# Fitting a nanobody to a type III secretion system chaperone

How can a binder cover a greasy patch while satisfying the charges around it? That is the problem posed by this site on a type III secretion system chaperone from Aquibium, where leucines and isoleucines lie among arginines and aspartates. All structures and outcomes here are computed by a structure prediction model, and real binding may differ.

Target sequence: MRDVREALEALKDLTGLPQLSFDAKGRAEIVAQEALAVYLVRVSDTVMEIAAHVAGDRRQPTDDELRHLLRANADCGDSDARFALDIAGAPFLCQRVDVTSTGPGDLDRVLLDFIRLVSRLRQGEKGRQP

Starting nanobody sequence: QVQLQESGGGLVQAGGSLRLSCAASGRTSDIFAMGWFRQAPGKEREFVAAISIDFGKTKYVDSVKGRFTISRDNSKNTVYLEMNSLKPEDTAVYYCGAKEEPTAHIDRIELYDYWGQGTQVTVSS

Folding the sequences together gives this model.
């Protein structure tokens, strides 16, 4: 695709959100699976970032959990997704996409795989919080 | 690896209502969209309605818009088709389908990977 605006247009059809647009700060939001907020961020004219929090309550991770996240970053395999902390210390998953090397069908798959990975991580989080 | 089981078909008078259910089992985490298709005697199977699982996007064939509603219970991997104001032309075997590939084209029968065995809907005049 030529740029991030064309990439966002392609995602409107997949998501069924015809009013999806970047705000003044270059952010757009999708809600998937009823309650999962996924942010699309224009990093540049050609790079989009996809991001979502991996804990539903945005709680602070323990030291052991942080070590696990850092090890997961090192072992990412085929995934370009990485864990990070927001300014409040809550963990989120993010993935940058160069849209110039990505077709519309490929972007659809990247977004869906990202959403489902975050959903699995949030399900595992609930299992750890008896 | 995905099994689909339809239920809720039957005989109903014109103007009546039915609710179809399709329960998915097996590797349901791979499903992107589920849909309803129907086949009247002597006709090819045609698209009726579909819903994407992650985004809730719906699509309907024009002849059922305003009368039929598709919905999904995400916790149960089940989709529903609420059929209101039924007409004799709606008489058909209704099939549930599921597709894995994430595309905007959730209404294209050739893109569906799994099928149920169908449930008969008969609308008497």
């Amino acid at each position: 695709m030529r740029d991030v605006r064309e990439a966002l247009e392609a995602l409107k059809d997949l998501t069924g959100l015809p009013q999806l647009s970047f705000d003044a700060k270059g952010r757009a939001e999708i809600v998937a699976q009823e309650a999962l907020a996924v942010y699309l961020v224009r990093v540049s004219d050609t790079v989009m970032e996809i991001a979502a929090h991996v804990a539903g309550d945005r709680r602070q991770p323990t030291d052991d959990e942080l070590r696990h996240l850092l090890r997961a970053n090192a072992d990412c395999g085929d995934s370009d997704a990485r864990f990070a902390l927001d300014i409040a210390g809550a963990p989120f998953l993010c993935q940058r996409v160069d849209v110039t090397s990505t077709g519309p069908g490929d972007l659809d798959r990247v977004l869906l795989d990202f959403i489902r990975l975050v959903s699995r991580l949030r399900q595992g989080e609930k299992g750890r919080q008896p | 690896q995905v099994q689909l089981q339809e239920s809720g078909g039957g005989l109903v008078q014109a103007g009546g209502s039915l609710r179809l259910s399709c329960a998915a089992s097996g590797r349901t985490s791979d499903i992107f969209a589920m849909g309803w298709f129907r086949q009247a005697p002597g006709k090819e199977r045609e698209f009726v309605a579909a819903i994407s699982i992650d985004f809730g996007k719906t699509k309907y064939v024009d002849s059922v818009k305003g009368r039929f509603t598709i919905s999904r219970d995400n916790s149960k991997n089940t989709v529903y088709l609420e059929m209101n104001s039924l007409k004799p032309e709606d008489t058909a075997v209704y099939y549930c389908g599921a597709k894995e590939e994430p595309t905007a084209h959730i209404d294209r029968i050739e893109l569906y990977d799994y099928w149920g065995q169908g449930t008969q809907v008969t609308v008497s005049s």

Numbering runs sequentially along each chain, without an antibody scheme. Each variant is made from the best design so far and compared with it.

## 1. T103->F

In CDR3, binder T103 only grazes target L14 and D108. What does T103->F do?

Prediction: The variant comes out far behind, with no reliable placement on the target. A light contact need not mean spare room, and the ring may be too bulky here.

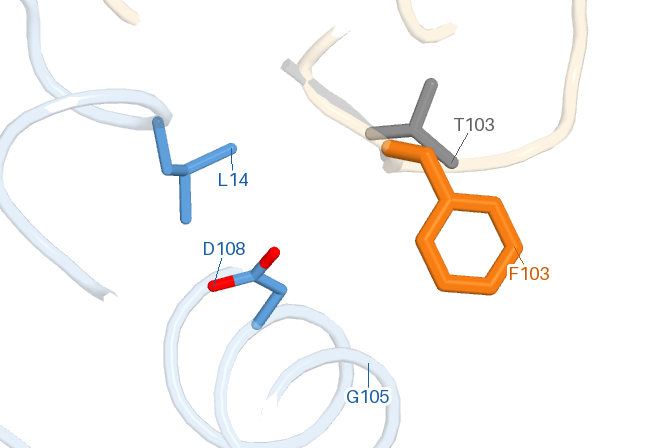
T103->F near target L14 and D108, with the old side chain gray, the new one orange and target residues blue. The close-ups each come from a single predicted structure, whose polar contacts are dashed; the text goes by what most predictions agree on, which may be fewer bonds.

## 2. D54->N

Binder D54 in CDR2 forms a salt bridge with target R116, packs against target Q33 and L112, and hydrogen-bonds to Q33, including backbone to backbone. How does D54->N fare?

Prediction: The mutation is predicted to be very damaging, leaving the binding mode uncertain. Asparagine keeps the shape but removes the charge, which suggests that the salt bridge matters.

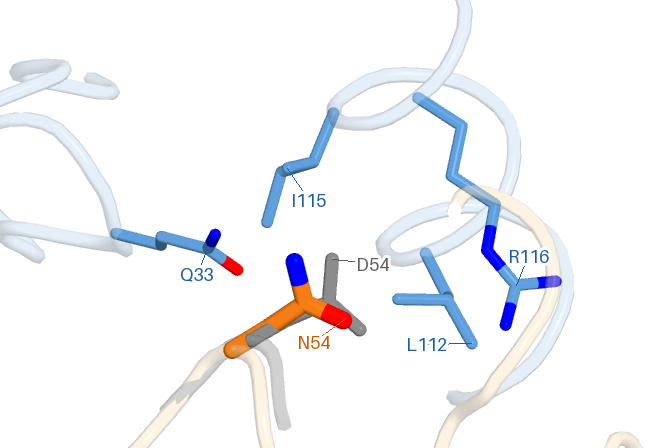
D54->N near target Q33, L112 and R116.

## 3. F32->Y, F55->M, T103->D

Binder F32 in CDR1 rests on target L14 and L112, and binder F55 in CDR2 on target L14, T15, I30, A32 and I115. Binder T103 skims target L14 and D108. What follows from F32->Y, F55->M and T103->D together?

Prediction: The predicted effect is strongly negative, and no clear pose emerges. A hydroxyl among leucines, a lost ring or an acid near target D108 could each contribute.

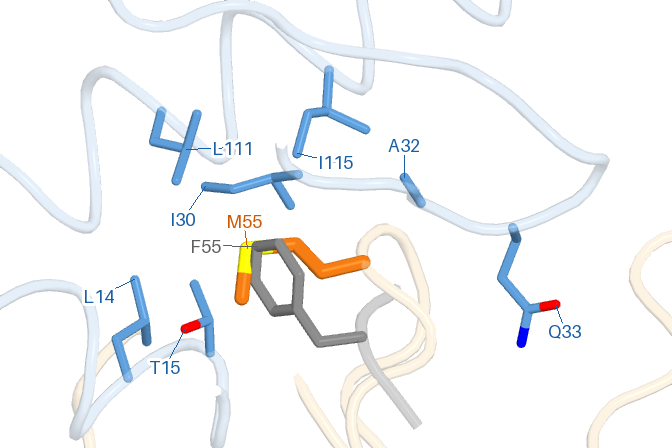
F55->M near target L14, T15, I30, A32 and I115.

## 4. E101->Y

Binder E101 in CDR3 makes a salt bridge with target R109. How does E101->Y compare?

Prediction: This variant is predicted to bind much more weakly, without a dependable pose. Tyrosine can lie against arginine, but apparently that does not replace the charge pairing.

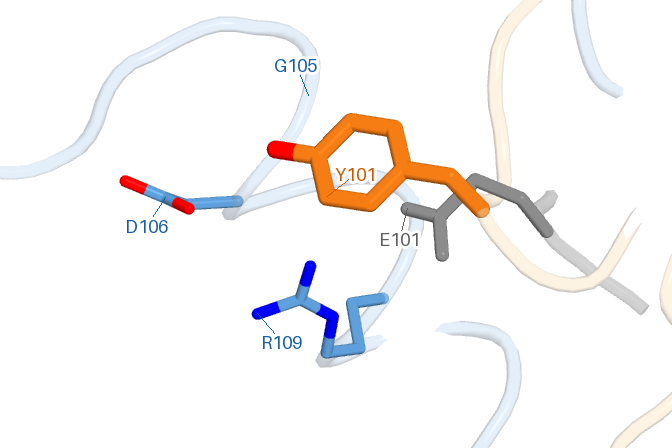
E101->Y near target D106 and R109.

## 5. F55->I, K57->I, E101->G

Binder F55 covers the hydrophobic patch, and binder E101 pairs with target R109. Binder K57 in CDR2 hydrogen-bonds to the backbone of target D13 and touches target G16. What do F55->I, K57->I and E101->G do together?

Prediction: They fall far behind, and the model cannot place the nanobody confidently. A ring and both charged side chains disappear at once, so the blame cannot be divided.

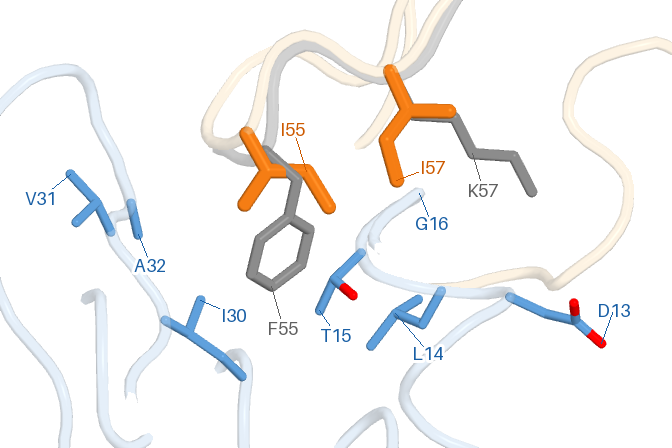
F55->I and K57->I, laid onto the earlier design's pose, near target D13, L14, T15, G16 and I30.

## 6. F32->W

Binder F32 lies against target L14 and L112. What is the effect of F32->W?

Prediction: It is predicted to be severely damaging, with no settled docking. Tryptophan is still aromatic, so its larger size or polar NH probably suits these leucines poorly.

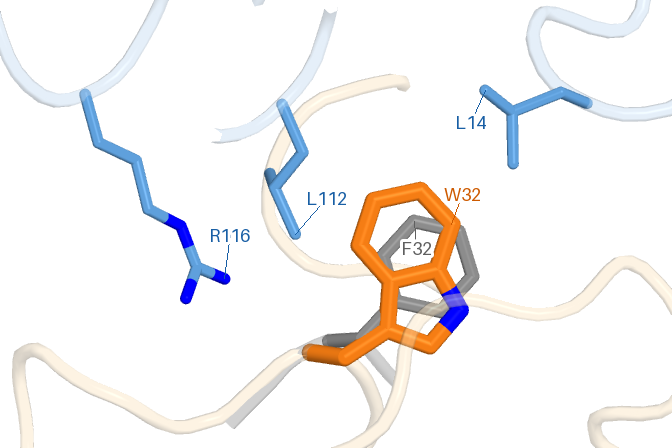
F32->W near target L14, L112 and R116.

## 7. A104->L

The methyl group of binder A104, in CDR3, meets target D13. How does A104->L fare?

Prediction: The variant trails by a wide margin and has no trustworthy pose. A larger nonpolar group may crowd the aspartate and shield it from water.

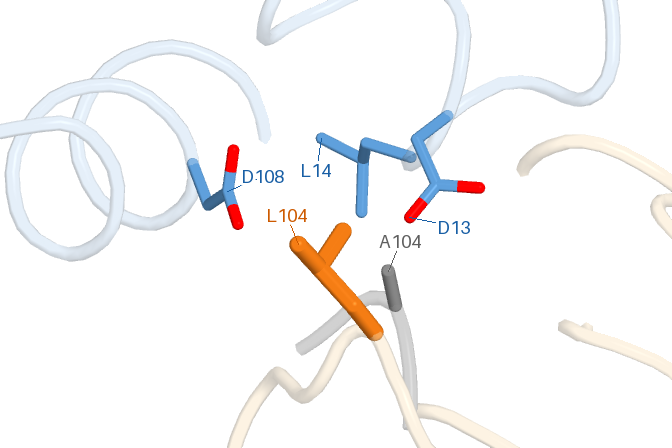
A104->L near target D13, L14 and D108.

## 8. E101->A

Binder E101 pairs with target R109. What happens with E101->A?

Prediction: The predicted effect is negative, though less extreme than with tyrosine, and the pose is again uncertain. Since small and large neutral replacements both lose, the missing charge is the likely common cause.

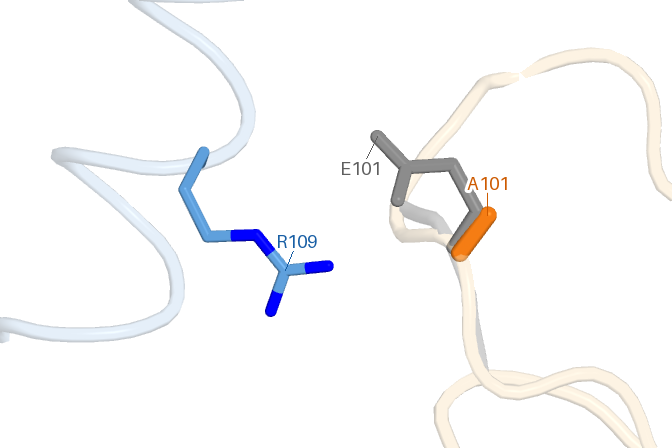
E101->A, laid onto the earlier design's pose, near target R109.

## 9. D54->Y, K57->H, A104->S

Binder D54 engages target Q33, L112 and R116, binder K57 meets target D13 and G16, and binder A104 also touches D13. What comes of D54->Y, K57->H and A104->S?

Prediction: Much weaker binding is predicted, with no convincing arrangement of the complex. Losing the acid at binder position 54 could be enough, as the asparagine variant suggests, but no mutation is isolated here.

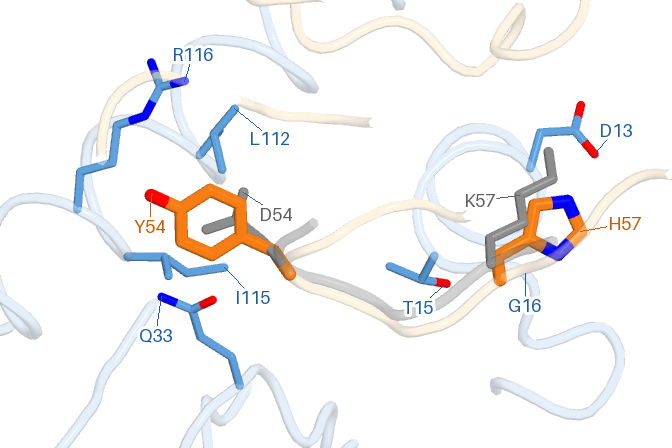
D54->Y and K57->H near target D13, G16, Q33, L112 and R116.

## 10. S29->T

Binder S29 in CDR1 hydrogen-bonds through its backbone to target R116. What does S29->T change?

Prediction: The mutation is predicted to be tolerated, with about the same result, and is not kept. The hydrogen bond persists, as is reasonable for a contact made by the main chain.

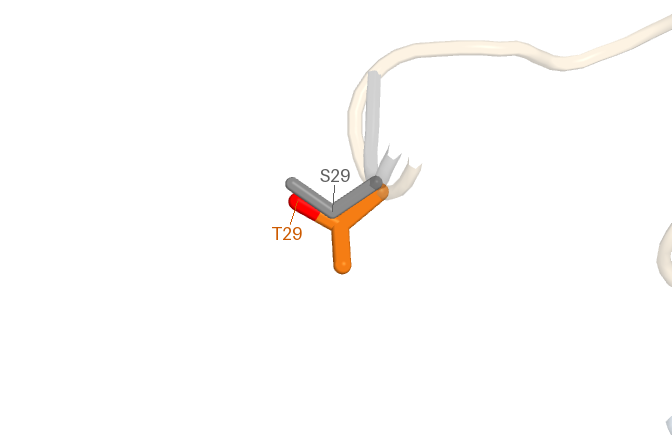
S29->T, with no target residue close enough to be drawn.

## 11. D54->E

Binder D54 bonds to target Q33, packs against Q33 and target L112, and pairs with target R116. How does D54->E compare?

Prediction: The variant comes out ahead and becomes the best design so far. Binder E54 keeps the salt bridge, the L112 contact and the backbone bond with Q33, but gives up the other Q33 contacts. Binder F55 loses target A32 and now touches target L111.

The longer acid may reach R116 more comfortably, although the contacts alone do not explain the gain.

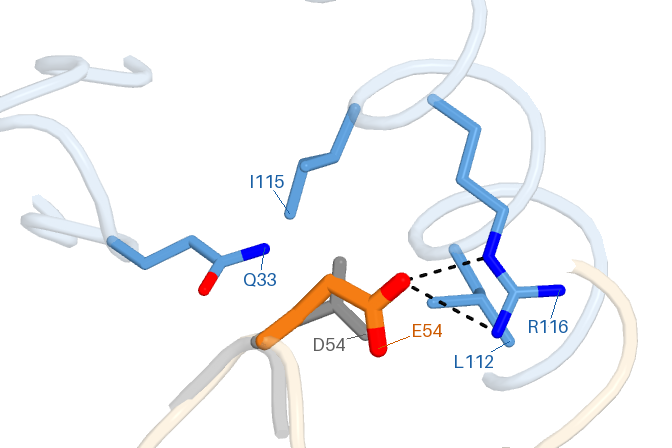
D54->E near target Q33, L112 and R116.

## 12. S29->T with E54 present

With E54 carried forward, binder S29 only brushes target R116. What does S29->T do in this setting?

Prediction: The predicted effect is neutral, so serine stays. Binder T29 restores the backbone hydrogen bond to R116, which therefore seems to add little.

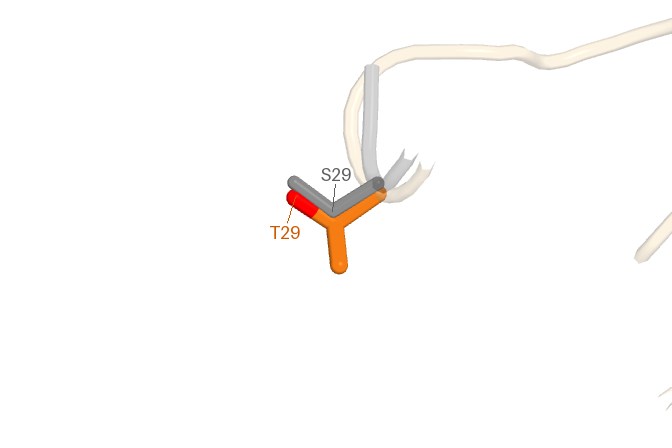
S29->T, with no target residue near enough to appear.

## 13. A104->T

Binder A104 still sits against target D13. What is the result of A104->T?

Prediction: This change is predicted to be highly damaging, and the docking becomes unreliable. Threonine offers the aspartate a hydroxyl yet loses as leucine does, pointing to limited space more than polarity.

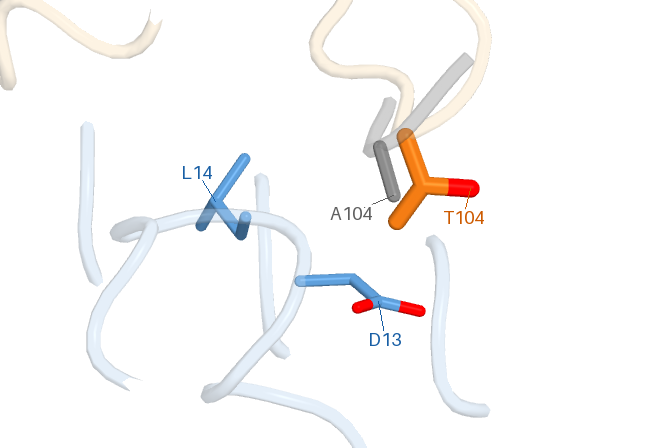
A104->T near target D13 and L14.

## 14. F55->M

Binder F55 now contacts target L14, T15, I30, L111 and I115. How does F55->M fare by itself?

Prediction: It lands far behind, with no well-defined pose. Methionine is hydrophobic, but its flexible chain probably cannot fill the patch as a flat, rigid ring does.

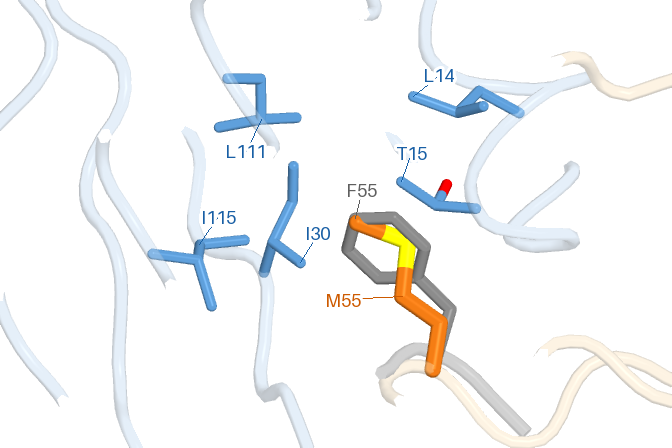
F55->M, laid onto the earlier design's pose, near target L14, T15, I30, L111 and I115.

## 15. I53->N, E54->D, K57->H

In CDR2, binder I53 grazes target Q33, binder E54 meets target Q33, L112 and R116, and binder K57 meets target D13 and G16. What do I53->N, E54->D and K57->H do together?

Prediction: The predicted effect is heavily negative, and the nanobody finds no clear position. Aspartate supports a pose in the starting design, so suspicion falls more on the other mutations, or on the combination.

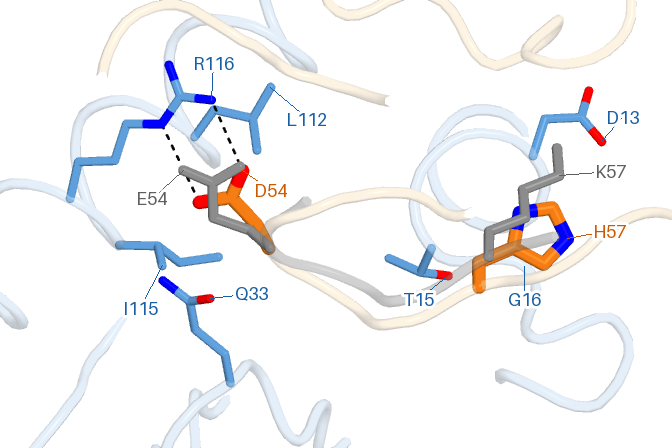
E54->D and K57->H near target D13, G16, Q33, L112 and R116.

## 16. F55->L

Binder F55 packs against target L14, T15, I30, L111 and I115. What about F55->L?

Prediction: The variant is predicted to bind far more weakly, and its placement is doubtful. Together with the methionine result, this suggests that the patch needs phenylalanine's size and shape as well as its hydrophobicity.

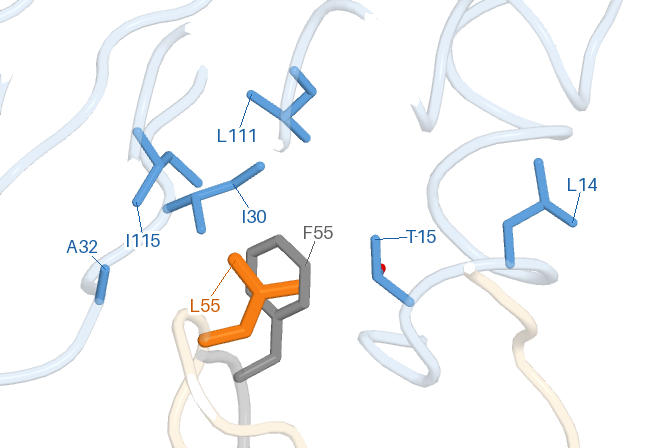
F55->L near target L14, T15, I30, L111 and I115.

## 17. T58->K, K99->M, D113->E

Binder T58 in CDR2 and binder K99 and D113 in CDR3 make no lasting contact with the target. What follows from T58->K, K99->M and D113->E?

Prediction: The combination is predicted to be strongly advantageous and becomes the best design so far. None of the new residues touches the target steadily either, so their contacts do not explain the gain. They might stabilize the binding loops, but no single mutation can be credited.

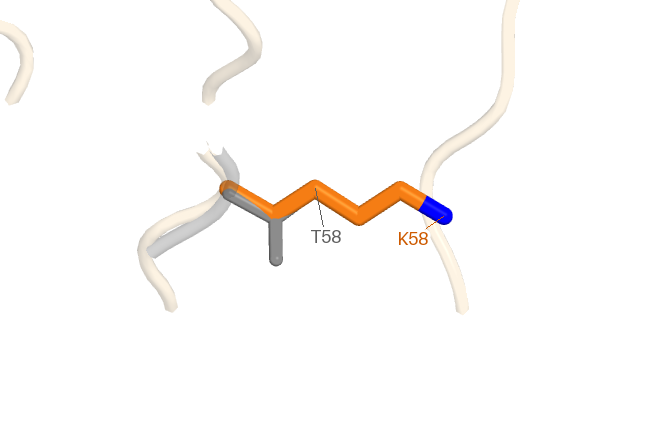
T58->K, with no target residue within drawing range.

## 18. K57->Y

Binder K57 hydrogen-bonds to the backbone of target D13 and now lies against target T15 and G16. How does K57->Y fare?

Prediction: It comes out far behind and is not kept. Binder Y57 packs against target L14, T15 and G16, but the bond to D13 is gone. Binder E54 gains a hydrogen bond to target Q33, while binder F55 loses target L111.

The new contacts apparently do not repay these losses. Lysine may suit a backbone carbonyl at the end of a helix, and every variant replacing it does badly, though only this one isolates the position.

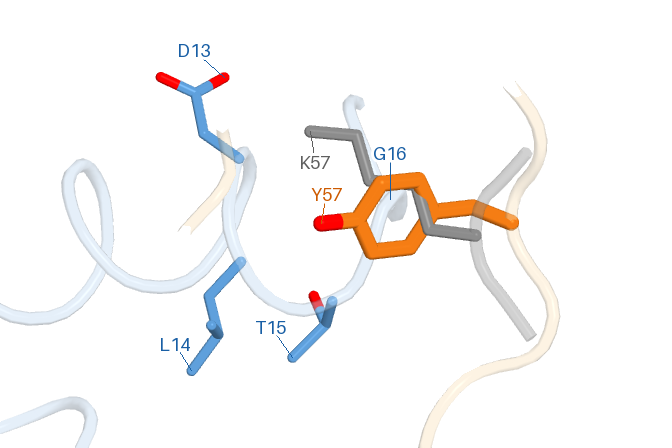
K57->Y near target D13, L14, T15 and G16.

## The best design overall

Variant 17 is the best overall, carrying D54->E, T58->K, K99->M and D113->E. It comes out far ahead of the starting design in the prediction, although confidence in its interface is only moderate.

Final sequence: QVQLQESGGGLVQAGGSLRLSCAASGRTSDIFAMGWFRQAPGKEREFVAAISIEFGKKKYVDSVKGRFTISRDNSKNTVYLEMNSLKPEDTAVYYCGAMEEPTAHIDRIELYEYWGQGTQVTVSS

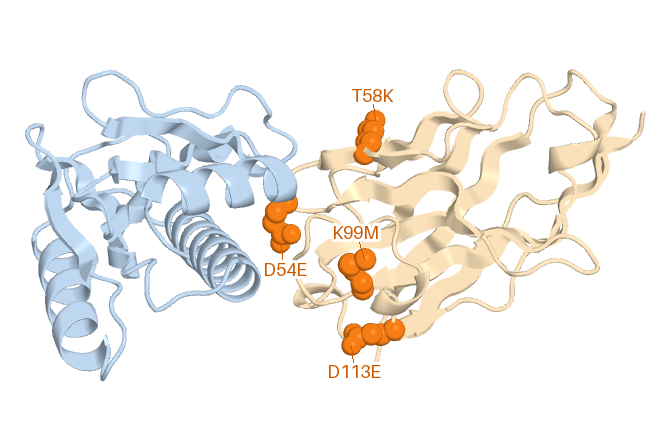
The final complex, with the target pale blue, the binder pale orange and side chains that differ from the start as orange spheres.

## What this target wants from a binder

The predictions favor phenylalanine at binder positions 32 and 55. The former covers target L14 and L112, and the latter target L14, T15, I30, L111 and I115. They argue against tryptophan at 32 and methionine or leucine at 55.

Around that core, they favor acids facing the arginines: binder E54, in preference to aspartate, for target R116, and binder E101 for target R109. Neutral replacements are best avoided at both. Lysine is preferred at binder position 57, bonding to the backbone of target D13.

In CDR3, the predictions favor alanine at 104 and disfavor a phenylalanine at 103, while position 29 in CDR1 accepts serine or threonine. Other modelled contacts, never varied, join the backbone of binder I31 to target R116, binder framework residue R72 to target Q33, and binder P102 to target D108, R109 and L112.

Finally, the predictions favor keeping binder K58, M99 and E113 together, a reminder that residues outside the contact surface can matter greatly.